# Designing a minibinder against an RNA methyltransferase

A methionine on a β-strand lay at the heart of this site, with further methionines and several arginines around it. The target was an RNA methyltransferase from Sulfitobacter sp. SK011, and the binder was a helical protein of 85 residues.

Target sequence: MPIDEHLNRRIRDALAAHVGISEKKMMGGLCFFLNGNMLCGARRHQDGIGRFMFRVGKANQATALRDPDAQEVVHGTRKLGGFVRVDAHDCDESALRRWLHLCLDHAAALPAKT

Starting binder: MDKETKFLIDDLAGFLVERAFFINENSPKGKALLALADRVGKVTDPKSLLKLWDEAVALVGSKDPNDIKYLNNLRKKIIKAIKAQ

Here is the predicted structure of the unmutated complex.
């Protein structure tokens, strides 16, 4: 699947004022980091749906799940806290900024990498 | 558990969830990555984390120099955390 530059541009624009942002090309998408710590990723999946994954952190999980558009990451019947997945068409500019705020809050508390 | 070990646990678990998202979380490999991430999140000491680091390297199987560099740097930090116990 080709990289969906529209999804990537939406994140870049929302992060444009922040220092320490880097990107890593992934298979089918792009991952964004603050000082080497993951913030979020974007890709278009094989079903044609563009999706974001936000690393909000376990402390922010309950706040994040109040949004009905948040999808939990699961393994079997167990939930992997600290991450949420959102379909991009359910995520306008305002929602994207709210998600990224949680991601930035979590990542800023981590030691810088590299 | 100390703060450094907690950060290293979260770092490796996040790397595995990230890979599952980009591969396909519902594929056999994606499910295996999420299962390993869950196990990583449950360890309580850096010696246990190092054992799961070995499993992560094998499961991810990446030949990308950036992934290799990341995993090697993480291993160095885990070993430092073991020695600091």
């Amino acid at each position: 699947m080709p990289i969906d530059e529209h999804l990537n541009r939406r994140i870049r624009d929302a992060l444009a004022a922040h220092v320490g942002i880097s990107e890593k090309k992934m298979m089918g998408g792009l991952c964004f980091f603050l000082n080497g710590n993951m913030l979020c990723g974007a890709r278009r999946h094989q079903d044609g749906i563009g999706r974001f994954m936000f690393r909000v952190g376990k402390a922010n999980q309950a706040t994040a799940l109040r949004d009905p558009d948040a999808q939990e990451v699961v393994h079997g019947t167990r939930k992997l806290g600290g991450f949420v997945r959102v379909d991009a068409h359910d995520c306008d500019e305002s929602a994207l900024r709210r998600w990224l705020h949680l991601c930035l809050d979590h990542a800023a508390a981590l030691p810088a990498k590299t | 558990m100390d703060k450094e070990t907690k950060f290293l646990i979260d770092d490796l678990a996040g790397f595995l969830v990230e890979r599952a998202f980009f591969i396909n979380e519902n594929s056999p490999k994606g499910k295996a990555l999420l299962a390993l991430a869950d196990r990583v999140g449950k360890v309580t000491d850096p010696k246990s984390l190092l054992k799961l680091w070995d499993e992560a390297v094998a499961l991810v199987g990446s030949k990308d120099p950036n992934d290799i560099k990341y995993l090697n740097n993480l291993r160095k930090k885990i070993i430092k955390a073991i020695k600091a116990q």

All structures and binding outcomes here were computed, and none was checked by experiment. Each round made substitutions in the best binder so far, called the reference, and compared the variant with it.

## 1. Asp11→Ala + Asp38→Arg

Binder Asp11, in helix 1, formed a salt bridge with target Lys113, while Asp38, in helix 2, lay against target Leu80. After both substitutions, the binder showed a large loss in predicted affinity. No reliable complex emerged. Removing acids and adding a base probably suited this basic surface poorly, though neither substitution could be blamed alone.

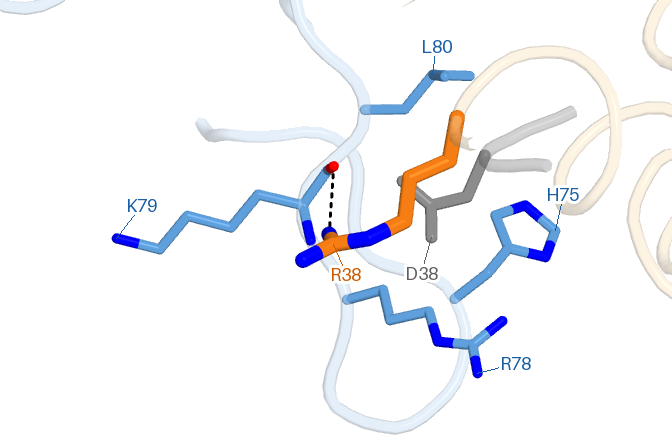
Asp38→Arg near target His75, Arg78 and Leu80, with the old side chain gray, the new one orange and target residues blue. Throughout, dashed lines are the polar contacts of just the one model drawn; the discussion ignores those that don't recur across predictions.

## 2. Phe22→Ala

Binder Phe22, in helix 1, rested on target Met26, Gly29, Leu30, Cys31 and Gly41, and made a backbone hydrogen bond with Arg43. For the alanine variant, the modelled interface bound far worse. Its placement became uncertain, presumably because a methyl group could not fill the space the ring had occupied.

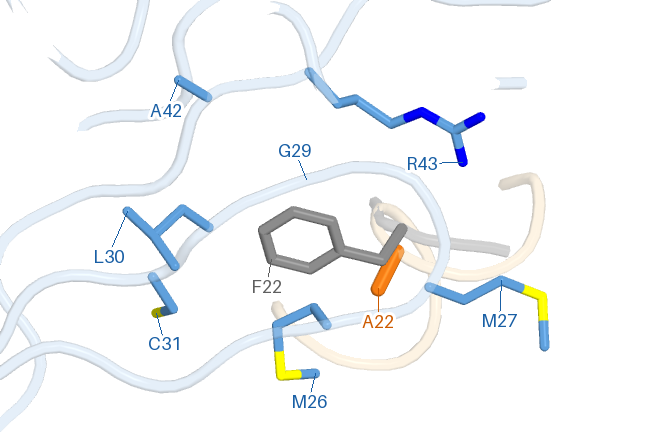
Phe22→Ala, laid onto the earlier design's pose, near target Met26, Cys31 and Arg43.

## 3. Phe21→Leu + Ala35→Thr

Binder Phe21, in helix 1, filled a pocket lined by target Arg43, His45, Phe52, Met53 and Arg85, among others. Ala35, in helix 2, touched target His75. With both substitutions, the binder was predicted to hold the target much less firmly. It had no dependable binding position. Losing the ring was a plausible cause, but threonine may have contributed.

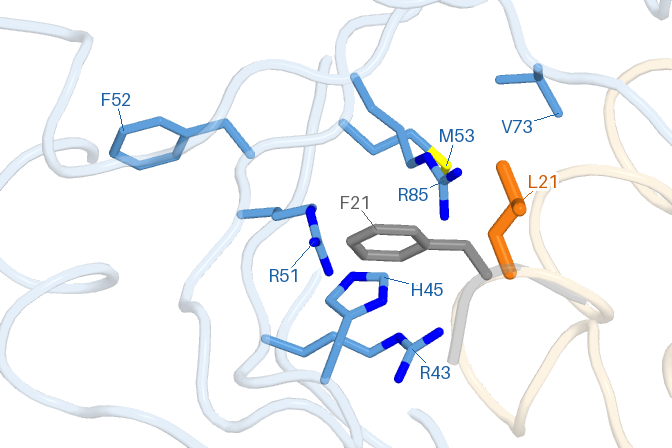
Phe21→Leu among target Arg43, His45, Phe52 and Met53.

## 4. Phe7→Tyr

Binder Phe7, early in helix 1, leaned on target Leu110 and Pro111. When tyrosine was introduced, the computed verdict for binding was improvement. The ring kept both contacts and gained a hydrogen bond to target Asn37. The added hydroxyl likely explained the gain, although that bond appeared only in some later models. This variant became the reference.

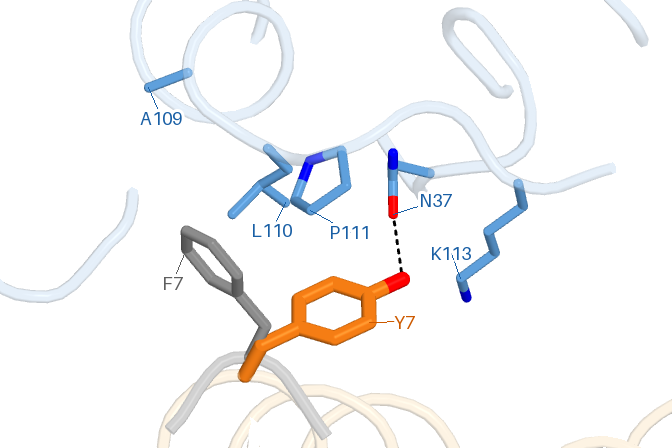
Phe7→Tyr beside target Asn37, Leu110 and Pro111.

## 5. Phe21→Trp

The binder's Phe21 still occupied the pocket around target Arg43, Phe52 and Met53. After the substitution, predicted affinity fell far below that of the reference. No trustworthy arrangement was found, suggesting that the pocket could not accommodate the larger indole.

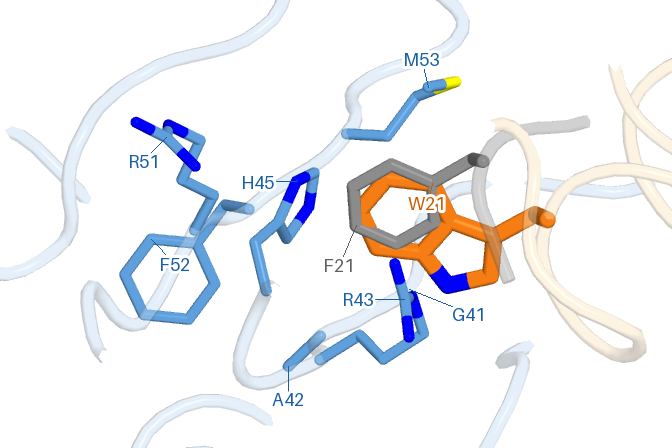
Phe21→Trp near target Arg43, His45, Phe52 and Met53.

## 6. Glu18→Phe + Ala81→Lys

Binder Glu18, in helix 1, pressed against target Met26, Cys31 and Met38; Ala81, in helix 4, had no lasting contact. For this variant, the interface was predicted to bind far better.

Phe18 settled among target Met27, Met38, Cys40, Met53, Arg55 and Phe83, while Lys81 stayed clear. Binder Phe15 now touched target Met26 and Met27, and Asp11 gained a salt bridge to target Arg55. Replacing a charge with a ring in this sulfur-rich, nonpolar patch was the likely reason, though it was never tested alone. Both substitutions were carried forward into the new reference.

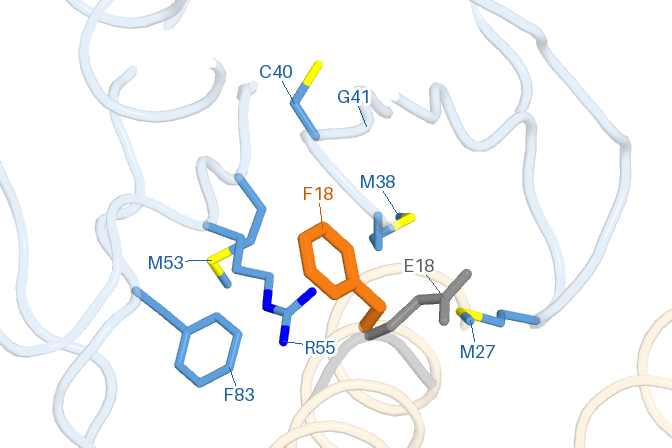
Glu18→Phe among target Met27, Met38, Cys40, Met53 and Phe83.

## 7. Tyr7→Phe + Phe21→Ile

Binder Tyr7 lay on target Leu110 and Pro111, and Phe21 sat in its pocket. With both substitutions, the binder held the target less firmly in the prediction. Phe7 kept the same packing. Ile21 touched target Met53, Val73 and Arg85 but no longer reached His45, Arg51 or Phe52. Poorer filling of the pocket, the missing hydroxyl, or both may have been responsible.

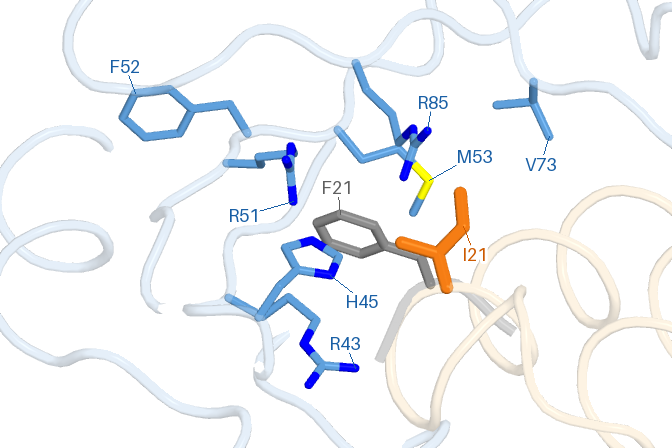
Phe21→Ile near target His45, Phe52, Met53 and Val73.

## 8. Phe21→Met + Phe22→Ser

The binder's adjacent rings covered the target's Met53 pocket and its glycine-rich stretch around Gly28, respectively. When both were replaced, the computed verdict was severe impairment. Met21 touched target Met53, Val73 and Phe83, and Ser22 hydrogen-bonded to target Arg43 and the Met27 backbone. Those polar bonds apparently could not make up for the lost aromatic packing.

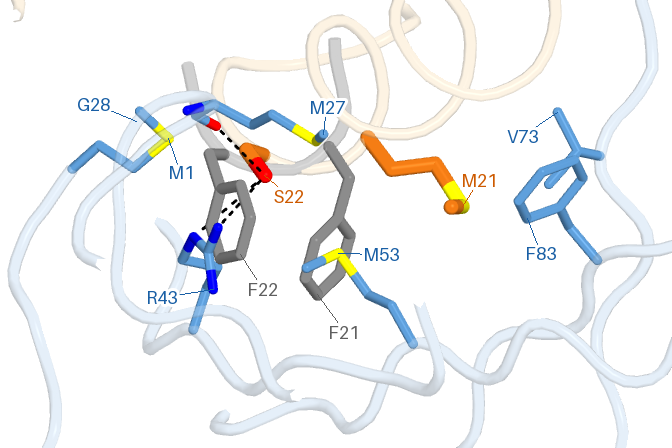
Phe21→Met + Phe22→Ser near target Met27, Arg43, Met53 and Phe83.

## 9. Phe21→Met + Asp67→Ile

Binder Phe21 filled its usual pocket, while Asp67, in helix 4, touched target Met26 and hydrogen-bonded to the Met27 backbone. After these substitutions, the binder showed a large loss in expected affinity. Met21 reached only target Met53, Val73 and Arg85. Ile67 touched Met26 and Met27 but gave up the hydrogen bond. Either change could have been costly.

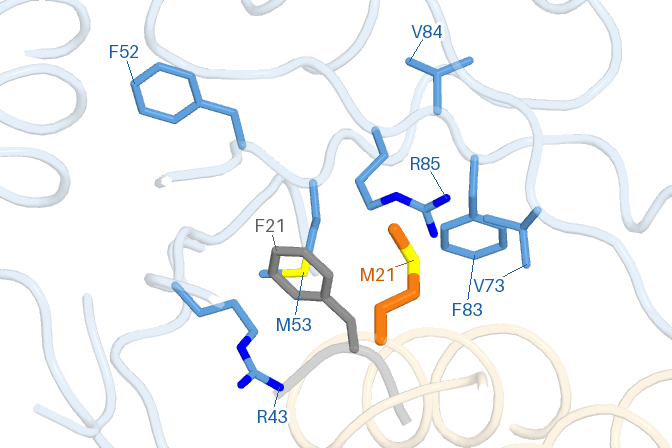
Phe21→Met near target Phe52, Met53, Val73 and Arg85.

## 10. Asp38→Ile

Binder Asp38 now formed a salt bridge with target Arg78. For the isoleucine variant, the modelled interface bound essentially no differently. Ile38 lay against target His75, Arg78 and Leu80, so nonpolar contact may have offset the lost charge pair. The reference stood.

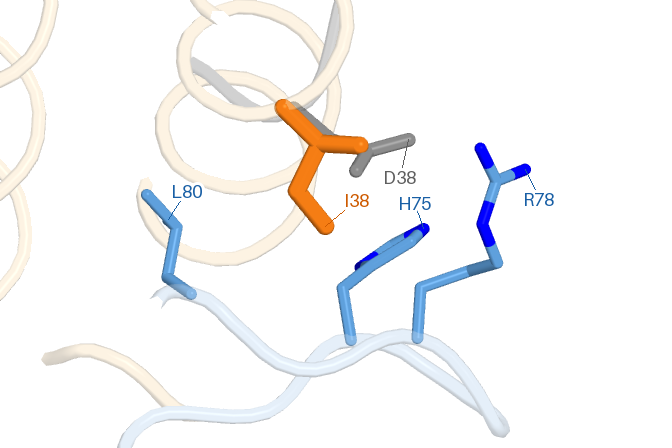
Asp38→Ile beside target His75, Arg78 and Leu80.

## 11. Phe21→Lys

The ring of binder Phe21 was flanked by target Arg43, Arg51 and Arg85. With lysine there, the binder was predicted to hold the target far less firmly. The complex could not be modelled with confidence. Lysine probably both filled the pocket poorly and brought a positive charge close to the arginines.

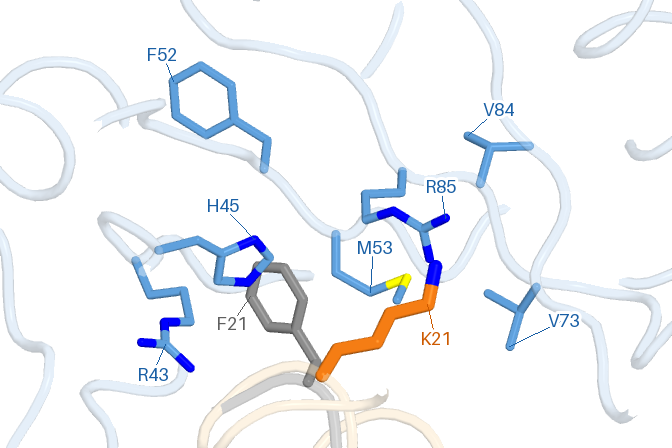
Phe21→Lys, laid onto the earlier design's pose, near target Arg43, Met53 and Arg85.

## 12. Ala35→Asp

Binder Ala35 touched only target His75. When aspartate was introduced, the computed verdict was little or no change, and the reference stayed. Asp35 kept the contact and added a hydrogen bond to His75, which perhaps merely replaced bonds to water.

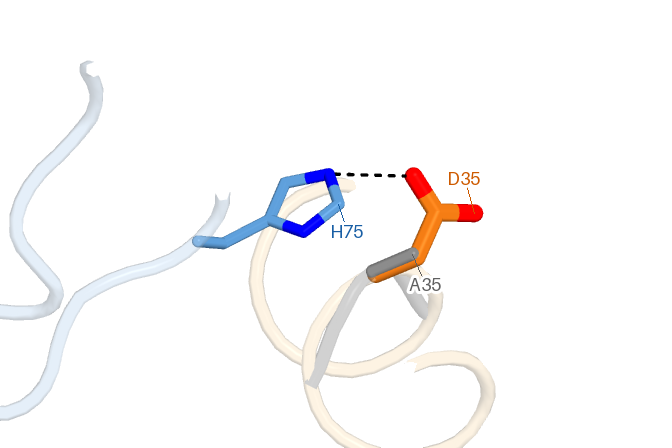
Ala35→Asp beside target His75.

## 13. Phe18→Leu + Leu34→Lys

Binder Phe18 occupied the sulfur-rich patch, and Leu34, in helix 2, touched target Val73. After both substitutions, predicted affinity was about level with the reference, which was kept. Leu18 contacted target Met27, Cys31, Met38 and Met53, while Lys34 touched Leu80 and hydrogen-bonded to the Val74 backbone. Position 18 seemed to need nonpolar bulk more than a ring, unless Lys34 masked a loss.

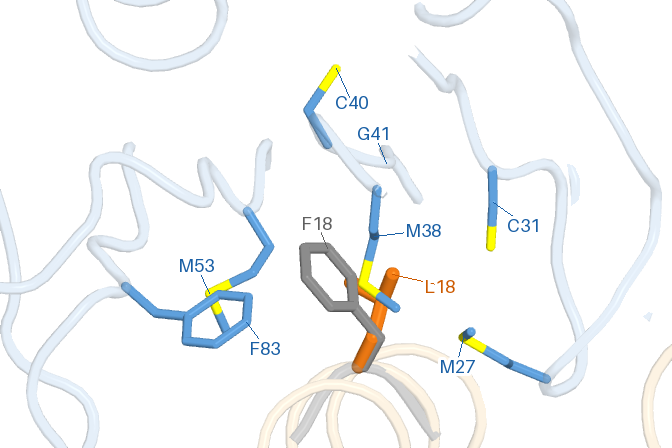
Phe18→Leu among target Met27, Cys31, Met38 and Met53.

## 14. Asp11→Ser + Lys77→Gln

Binder Asp11 formed salt bridges with target Arg55 and Lys113; Lys77, in helix 4, only grazed Lys113. For this variant, the interface was expected to bind about as well, so the reference remained. Ser11 hydrogen-bonded to target Lys113, and Gln77 made no persistent contact. Removing the binder's nearby positive charge may have helped balance the lost salt bridges.

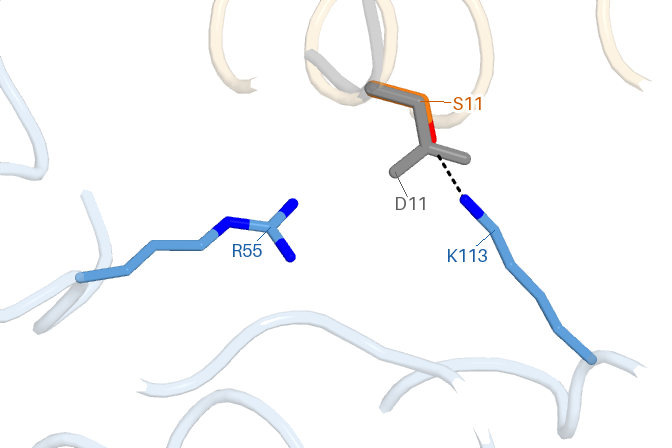
Asp11→Ser near target Arg55 and Lys113.

## 15. Asn24→Ser + Tyr70→Leu

Binder Asn24, in a loop, brushed target Arg43. Tyr70, in helix 4, rested on target Met26 and hydrogen-bonded to Lys113. With both substitutions, the modelled binder held the target about as firmly, and neither was kept. Ser24 stayed marginal, and Leu70 retained the Met26 contact, suggesting that the tyrosine's hydrogen bond was dispensable.

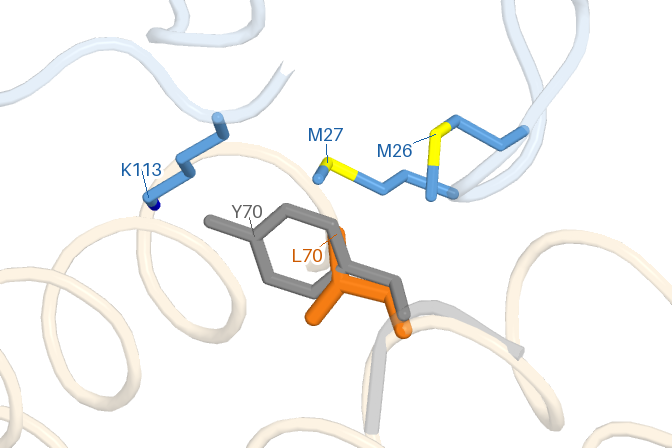
Tyr70→Leu near target Met26, Met27 and Lys113.

## 16. Ala13→Val

Binder Ala13, in helix 1, had no consistent contact with the target. When valine was introduced, the predicted verdict was no appreciable change. Val13 reached target Phe83, but that contact was probably too small to matter, and the reference stood.

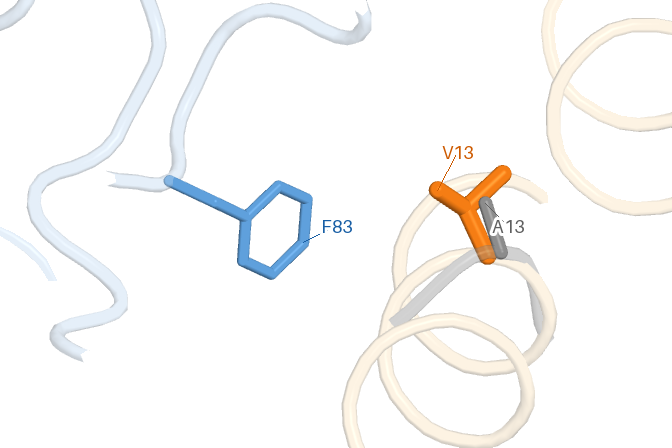
Ala13→Val beside target Phe83.

## 17. Asn24→Ser

Binder Asn24 only skimmed target Arg43. After this substitution alone, the binder showed near parity with the reference in computed affinity. Serine made equally slight contact, as might be expected at the rim of an interface.

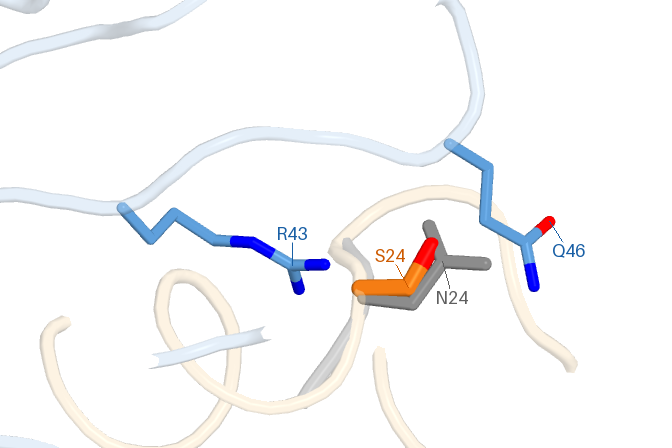
Asn24→Ser near target Arg43 and Gln46.

## What the target wanted from a binder

The best design came from round 6 and carried Phe7→Tyr + Glu18→Phe + Ala81→Lys. Its interface was modelled with confidence, and it was predicted to bind far better than the starting binder.

Final binder: MDKETKYLIDDLAGFLVFRAFFINENSPKGKALLALADRVGKVTDPKSLLKLWDEAVALVGSKDPNDIKYLNNLRKKIIKKIKAQ

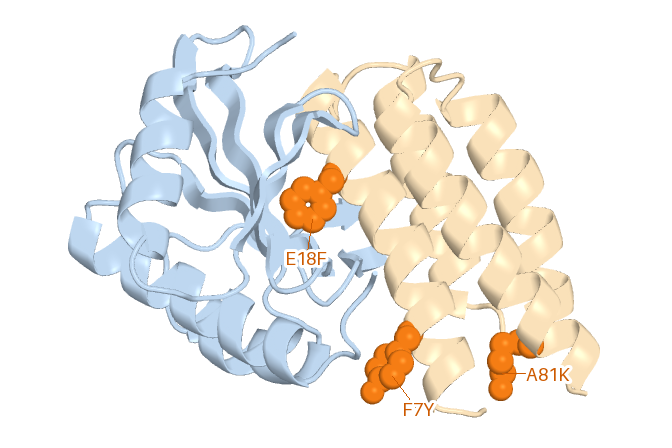
The whole final complex, with the target pale blue, the binder pale orange and side chains that differ from the start as orange spheres.

The predictions favored an interface carried by binder helix 1: phenylalanine at 21 in the target's Met53 pocket, phenylalanine at 22 over its glycine-rich stretch, and a bulky nonpolar residue at 18, where leucine also appeared to serve. At position 7 they preferred tyrosine to phenylalanine.

The periphery was more forgiving. Binder positions 13, 24, 35 and 38 each accepted a single substitution without predicted gain or loss, and 11, 34, 70 and 77 tolerated changes made in pairs.

The predictions argued most against replacing Phe21 or shrinking Phe22, since every such variant fared worse. More tentatively, they disfavored an acid at binder position 18 and extra positive charge facing the target's arginines.